Fitting a nanobody to an Arm DNA-binding domain

A binder at this site must cover aromatic and aliphatic side chains on strands, loops and a helix, while finding partners for the polar groups among them. Burying nonpolar surface pays, but stripping water from a polar group is costly unless another hydrogen bond takes its place.

The target is an Arm DNA-binding domain-containing protein from Gammaproteobacteria, possibly one domain of it: MSLSDNWLRAINGNPYLEKPEFADRDGLSVRITPAGTITWQYRFRIDNPSGCLTFGLYPDLGLADARKLVPV

The starting binder is a nanobody: QVQLQESGGGLVQAGGSLRLSCAASGQTSSILASGWFRQAPGKEREFVALIAGYGGITYYADSVQGRFTISRDNAETTVYLQMNSLKPEDTAVYYCAAATRLSSDYRKMFAYWGQGTQVTVSS

The predicted pose of the binder on its target:
């Protein structure tokens, strides 16, 4: 299930006690803190196990713009 | 466009320490991650360390884990590599690199490179 902007807007900046990570597609995901801080993540491979690059903060980087950074 | 300039290389005895610096200029807000790579004579360039552009999460090659530390200044325009407990096997040209695109293969993320700085570790 992909992310929606309405859902992200509802979470942003509000107390949050549910599941801390949600995938969108193609290695893109968000991590959500108890304070409602939403951080963009991208899964990548290093020679050791895969890593997860944090590259921005919602809503400074919106859903549409985060998706543009993901390779096709 | 991003420009990268390394400094801090030199000759050091085994067991010693050295700190490399990488100053970034240009469109630095486009940097998604910064990294250090190295190339010894006759070998392929290899990954050393990277630091995420947001949040400061770091990753290290196994060969340097526990000895090297990548970090970034408050302005987020200079990236450092603190190299402790240096070994002759660490002798290489060290390159700073900036990732401006995402890829599942981290090597493909790095589009911008410095000119390199020589680190020589004598026994």
């Amino acid at each position: 299930m992909s992310l929606s902007d309405n859902w992200l807007r509802a979470i942003n900046g509000n107390p949050y006690l549910e599941k801390p990570e949600f995938a969108d597609r193609d290695g893109l995901s968000v991590r959500i803190t108890p304070a409602g801080t939403i951080t963009w993540q991208y899964r990548f491979r290093i020679d050791n196990p895969s890593g997860c690059l944090t590259f921005g903060l919602y809503p400074d980087l919106g859903l549409a713009d985060a998706r543009k950074l993901v390779p096709v | 466009q991003v420009q990268l300039q390394e400094s801090g290389g030199g000759l050091v005895q085994a067991g010693g320490s050295l700190r490399l610096s990488c100053a970034a200029s240009g469109q630095t807000s486009s940097i998604l991650a910064s990294g250090w790579f190295r190339q010894a004579p006759g070998k392929e360039r290899e990954f050393v360390a990277l630091i995420a552009g947001y949040g400061g999460i770091t990753y290290y090659a196994d060969s340097v884990q526990g000895r090297f530390t990548i970090s970034r200044d408050n302005a987020e325009t200079t990236v450092y590599l603190q190299m402790n407990s240096l070994k002759p096997e660490d002798t290489a040209v060290y390159y700073c690199a900036a990732a401006t695109r995402l890829s599942s293969d981290y090597r493909k993320m790095f589009a911008y490179w410095g000119q390199g700085t020589q680190v020589t570790v004598s026994s």

All structures here are computed, and each outcome comes from comparing modelled interfaces rather than from measurement. Numbering is sequential along each chain, and residues belong to the binder unless marked as the target's. Each round alters the current lead, initially the starting nanobody.

We begin in CDR3, the third binding loop, with Leu102 to Trp, Ser104 to Tyr and Tyr106 to Val. Leu102 rests against target Tyr42, Phe55, Leu69 and Val70, Ser104 pairs backbones with target Arg45, and Tyr106 lies on target Phe44 and Ile46. According to the prediction, these changes make the binder worse at holding the target. No reliable pose emerges, so crowding by the new rings is only a guess. The lead stays.

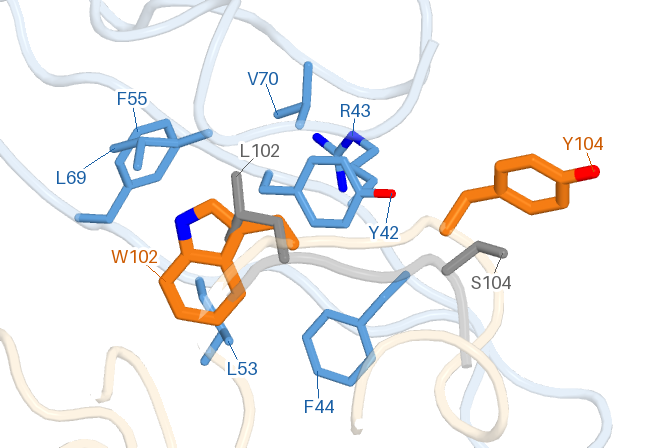
Leu102 to Trp and Ser104 to Tyr near target Tyr42, Phe44 and Phe55, with old side chains gray, new ones orange and target residues blue. Throughout, dashed lines are the polar contacts of just the one model drawn; only those that persist from model to model count as bonds in the text.

Round two tries Ser104 to Asp and Arg107 to Lys. Ser104 bonds to the backbone of target Arg45, and Arg107 grazes target Asp47. With these in place, the binder is expected to bind about the same, and the lead stays. Lys107 has no steady contact, while Asp104 keeps the bond, presumably because it needs only the main chain.

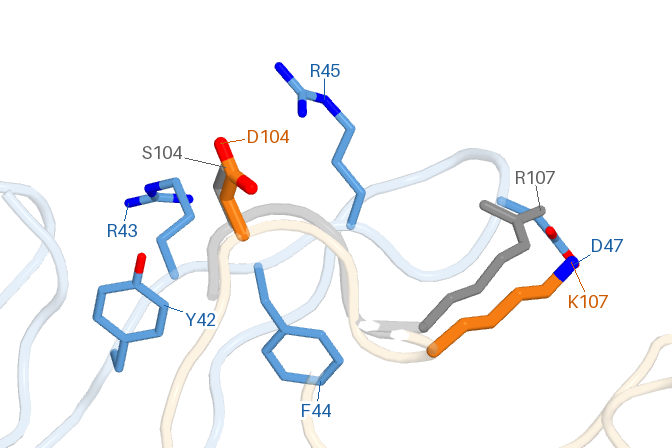
Ser104 to Asp and Arg107 to Lys near target Arg45 and Asp47.

Round three brings Leu102 to Ile and Ser103 to Gln. Leu102 sits in its nonpolar patch, and Ser103 brushes target Tyr42, Phe44 and Pro71. With this pair, the modelled binder holds the target less firmly and is dropped. Its placement is uncertain. Isoleucine branches closer to the backbone than leucine and may fit poorly, though Gln103 could also be responsible.

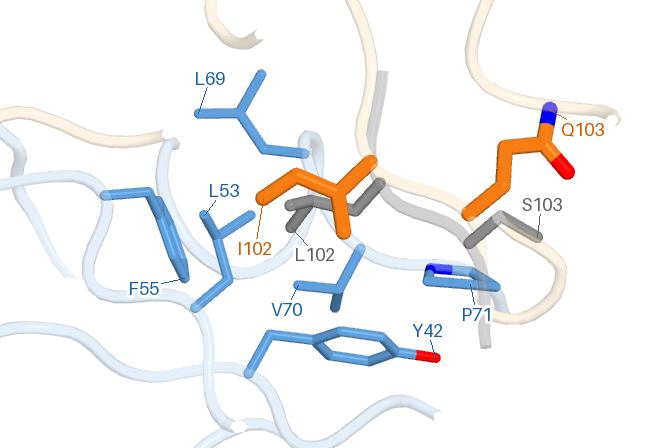
Leu102 to Ile and Ser103 to Gln near target Tyr42, Phe55 and Pro71.

Round four turns to CDR2 with Ala52 to Asp and Ile57 to Asp. Ala52 lightly touches target Leu53 and Thr54, and Ile57 leans on that threonine. Compared with the current lead, the variant shows a predicted gain in affinity and replaces it. Asp52 hydrogen bonds to target Thr54, including its backbone, while Asp57 has no steady partner. Tyr54 loses its bond to that threonine, and the Ser104 backbone switches from target Arg45 to Tyr42. A carboxylate probably suits the strand's hydrogen bond donors, although neither change is tested alone.

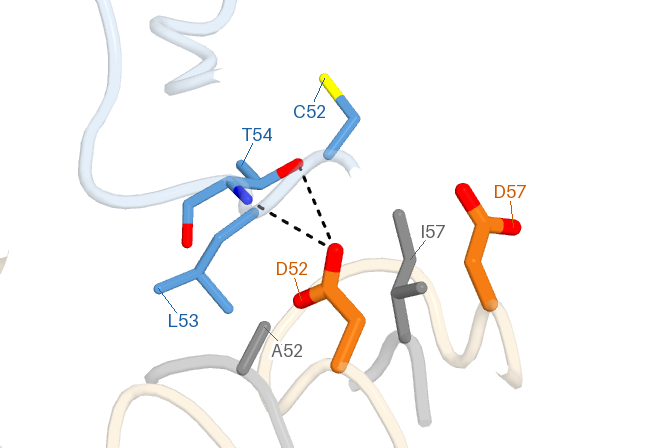
Ala52 to Asp and Ile57 to Asp near target Cys52, Leu53 and Thr54.

Round five tests Tyr59 to Phe and Leu102 to Phe. Tyr59 contacts target Ile46, Gly51 and Cys52, bonding to the cysteine's backbone, and Leu102 occupies its usual patch. The prediction is that these changes weaken the hold, so the lead stays. There is no dependable pose to inspect, but a rigid ring at 102 may fit less well than leucine.

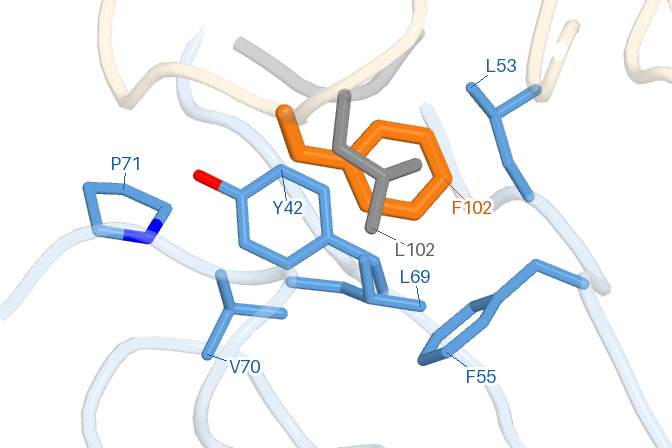
Leu102 to Phe near target Tyr42, Phe55, Leu69 and Val70.

Round six combines Ser104 to Ala and Tyr106 to Phe. The Ser104 backbone bonds to target Tyr42, and Tyr106 covers target Phe44 and Ile46. With both in place, the binder is expected to bind better, and it becomes the lead. Phe106 keeps the same partners, while Ala104 only skims target Tyr42 and Pro71. Each change removes a hydroxyl, which may make these residues cheaper to bury.

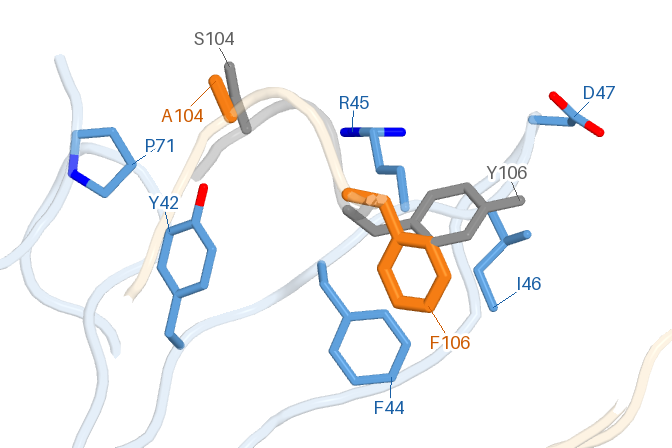
Tyr106 to Phe and Ser104 to Ala near target Tyr42, Phe44 and Ile46.

Round seven introduces Gly53 to Arg, Gly56 to Ser and Ser103 to Asn. Neither glycine has a steady contact, and the Ser103 backbone bonds to target Tyr42. With these changes, the modelled grip is less firm, and the lead stays. Arg53 lies against target Phe55 and bonds to its backbone, Ser56 grazes target Thr54, and Asn103 lacks the old bond. Leu32 loses its packing on target Phe55. This mixed exchange does not clearly explain the result.

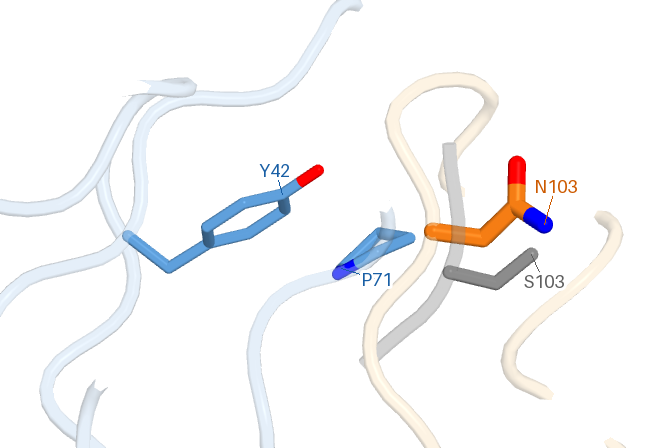
Ser103 to Asn near target Tyr42 and Pro71.

Round eight pairs Ala33 to Met with Ser103 to Trp. Ala33 just reaches target Leu53, and Ser103 has its backbone bond to target Tyr42. Against the current lead, the variant shows a large predicted loss of affinity and is dropped. Met33 packs against target Phe44 and Leu53, but Trp103 makes only glancing contact, and a salt bridge that Asp57 forms with target Arg31 in the lead disappears. The added bulk may shift the binder.

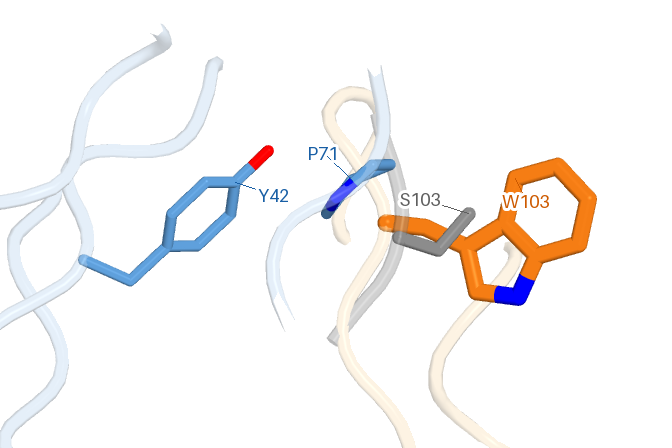
Ser103 to Trp near target Tyr42 and Pro71.

Round nine tries Arg101 to Gly and Ser103 to Asn. Arg101 has no steady partner, while Ser103 bonds to target Tyr42. According to the prediction, the pair makes the binder worse at holding the target, so the lead stays. Gly101 also has no steady partner, and Asn103 lacks the bond. Arg107 gains a salt bridge with target Asp47, but Asp57 loses its own with target Arg31, perhaps an unfavorable trade.

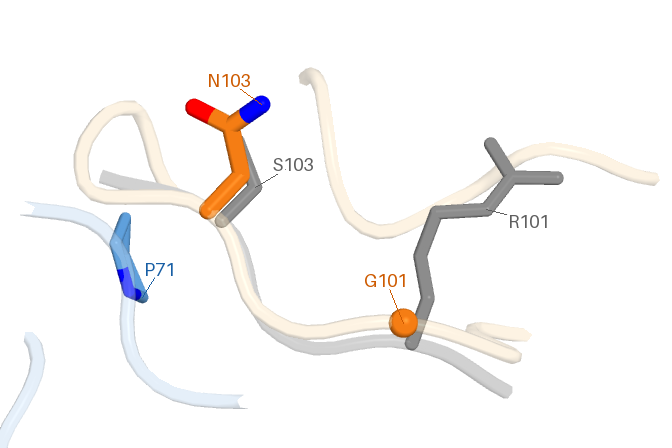
Ser103 to Asn and Arg101 to Gly, with target Pro71.

Round ten makes Leu32 to Phe, Leu50 to Phe and Tyr54 to Lys. Leu32 meets target Leu53 and Phe55, Leu50 meets target Phe44, and Tyr54 meets target Thr39 and Thr54. With these in place, the binder is expected to bind far worse and is set aside. No trustworthy pose is found. Enlarging the leucines while swapping a ring for a charged chain could disrupt packing in several places.

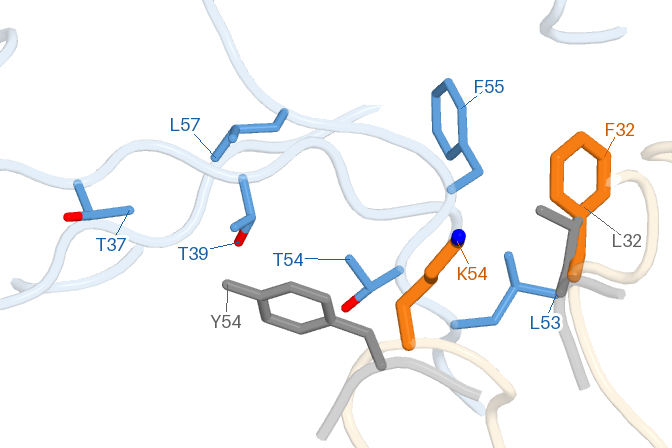
Tyr54 to Lys and Leu32 to Phe near target Thr39, Thr54 and Phe55.

Round eleven combines Gly56 to Ser, Tyr59 to Val and Ser103 to Asn. Gly56 has no steady contact, Tyr59 touches target Phe44 and Gly51 and bonds to the target Cys52 backbone, and Ser103 bonds to target Tyr42. With these changes, the modelled binder holds the target more firmly and takes the lead. Val59 retains only target Gly51, and Asn103 again lacks the bond. However, Ser56 hydrogen bonds to target Thr54, and Asp57 settles against target Cys52 and Leu53 while bonding to the target Thr54 backbone. Since Ser56 and Asn103 also appeared in round seven, the smaller residue at 59 may be what lets CDR2 seat more closely.

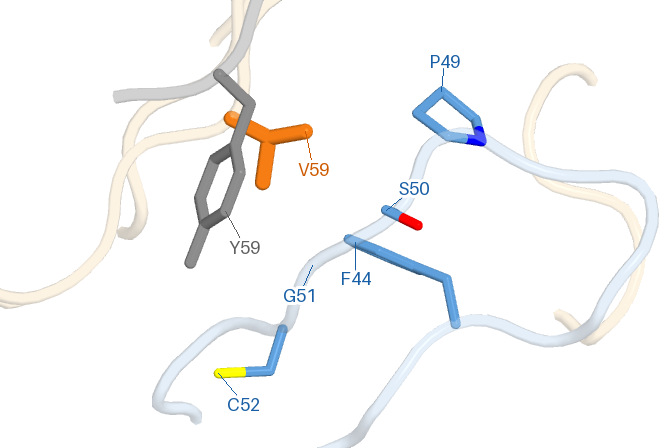
Tyr59 to Val near target Phe44, Gly51 and Cys52.

Round twelve tests Leu50 to Ile, Leu102 to Gln and Phe106 to Leu. Leu50 touches target Phe44, and Leu102 touches target Tyr42, Leu53, Phe55, Val70 and Pro71. Phe106 lies along target Phe44, Asn48 and Pro49, with a backbone bond to the asparagine. Relative to the current lead, predicted affinity falls sharply, and the variant is dropped. Its pose is unresolved, but a polar amide probably suits the oily surroundings of 102 poorly.

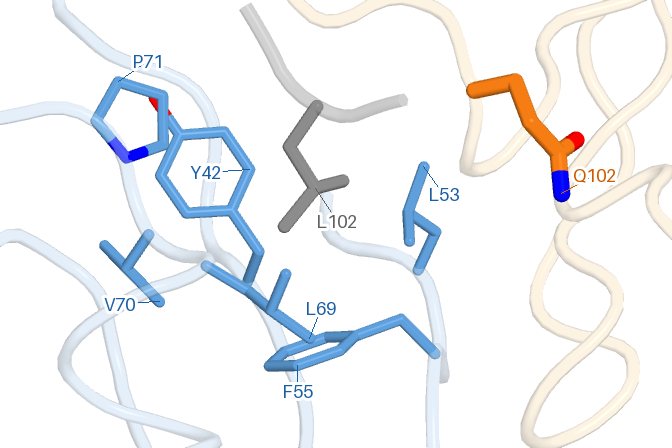
Leu102 to Gln, laid onto the earlier design's pose, near target Tyr42, Phe55 and Val70.

Round thirteen brings Ser56 to Arg and Asp57 to Ser. Both original residues hydrogen bond to target Thr54, and Asp57 also contacts target Cys52 and Leu53 and pairs with target Arg31. The prediction makes this binder far worse at holding the target, so the lead stays. Arg56 merely rests on target Thr54, and Ser57 bonds to the target Cys52 backbone. Losing the salt bridge and these threonine bonds is a likely cause.

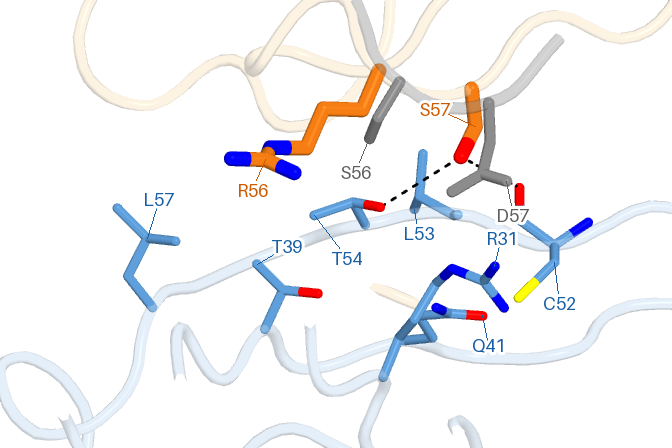
Asp57 to Ser and Ser56 to Arg near target Arg31, Cys52 and Thr54.

Round fourteen makes Ala33 to Ser, Asp57 to Ser and Phe106 to Ser. Ala33 grazes target Leu53, Asp57 links target Arg31 and Thr54, and Phe106 covers target Phe44, Asn48 and Pro49. With these in place, binding is expected to be much weaker, and the lead stays. Ser33 still grazes target Leu53, and Ser57 barely reaches the strand. Ser106 touches target Phe44 and Ile46 and bonds to the target Arg45 backbone, which apparently cannot offset losing both a charge and a ring.

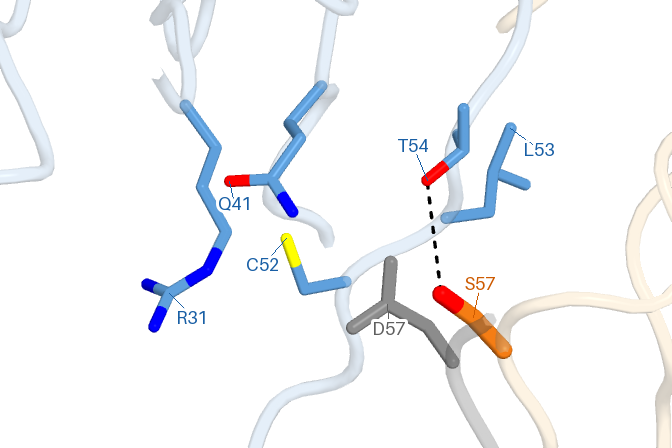
Asp57 to Ser near target Arg31, Leu53 and Thr54.

Round fifteen tries Tyr54 to His and Phe106 to Leu. Tyr54 spans target Thr54, Phe55 and Gly56, and Phe106 lies on the target loop from Phe44 to Pro49. With this pair, the modelled binder holds the target far less firmly and is dropped. His54 only brushes target Gly56, Leu106 contacts target Phe44 and Ile46, and Asp52 and Asp57 both lose strand contacts. The smaller side chains may support the loops less well.

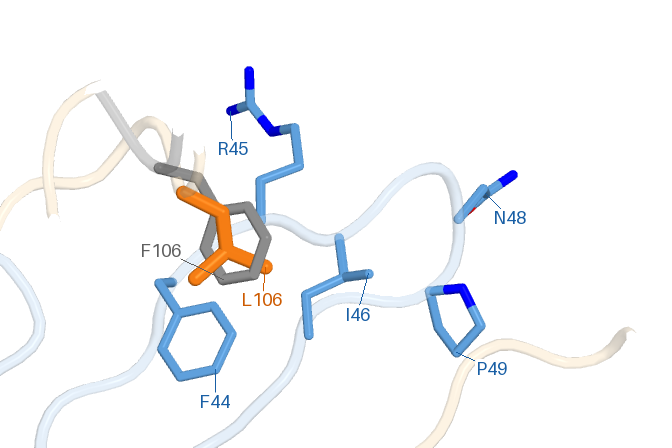
Phe106 to Leu near target Phe44, Ile46, Asn48 and Pro49.

Round sixteen combines Ser34 to Thr, Gly53 to Arg and Arg101 to Gly, none of which touches the target steadily. Compared with the current lead, the variant shows a predicted gain in affinity and succeeds it. The new residues make no steady contact either, but Tyr54 reaches target Leu57 and the Asn103 backbone bonds to target Tyr42. The effect may be indirect, through loop shape. Arg53 and Gly101 each appeared earlier in variants that fared worse, so context seems to matter.

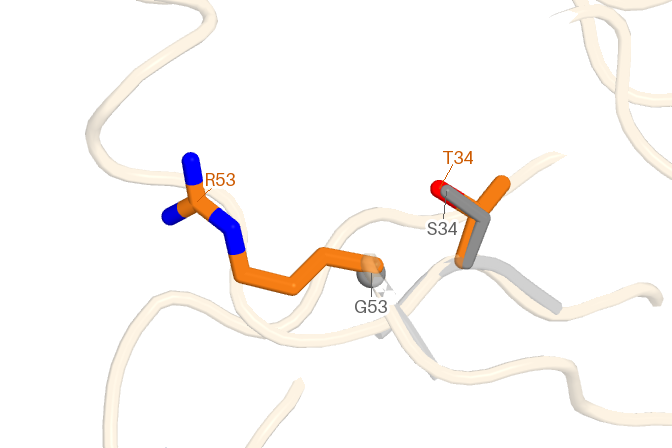
Ser34 to Thr and Gly53 to Arg, with no target residue close enough to draw.

Round seventeen tests Leu32 to Ile, Tyr54 to Phe and Asn103 to Ser. Leu32 skims target Thr54 and Phe55, Tyr54 spans target Thr54 through Leu57, and Asn103 bonds to target Tyr42. According to the prediction, these changes weaken the hold, and the lead stays. Ile32 grazes only the threonine, Phe54 no longer packs on target Leu57, and Ser103 lacks the bond. These small losses may add up.

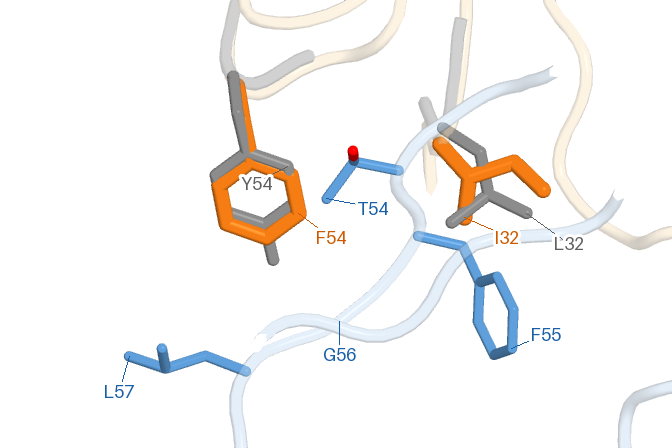
Tyr54 to Phe and Leu32 to Ile near target Thr54, Phe55 and Leu57.

The best design is the round sixteen lead, which carries the changes from rounds four, six, eleven and sixteen. It has a confidently modelled interface and is predicted to bind far better than the start: QVQLQESGGGLVQAGGSLRLSCAASGQTSSILATGWFRQAPGKEREFVALIDRYGSDTVYADSVQGRFTISRDNAETTVYLQMNSLKPEDTAVYYCAAATGLNADFRKMFAYWGQGTQVTVSS

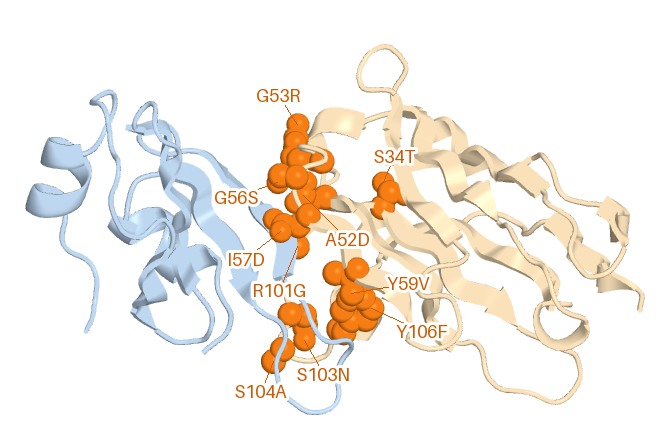
The final complex, with the target pale blue, the binder pale orange and side chains that differ from the start as orange spheres.

What does this target want? Changes always came in groups, so individual preferences remain inferences. Along the target strand around Thr54, the predictions favor short polar side chains: Asp52, Ser56 and Asp57 hydrogen bond to that threonine, and Asp57 also pairs with target Arg31. Beside them, they favor tyrosine at 54, lying across target Thr54 through Leu57, and accept a small valine at 59.

On the nonpolar side, they favor leucine at 102 against target Tyr42, Leu53, Phe55 and Val70, and phenylalanine at 106 against target Phe44, Asn48 and Pro49. Between these, Asn103 and Ala104 contribute backbone hydrogen bonds.

The predictions argue against replacing Leu102, since every variant that did so lacked a reliable pose. They also disfavor removing the charge at 57, giving up the ring at 106, exchanging Tyr54, and adding bulk at 33 and 103 together.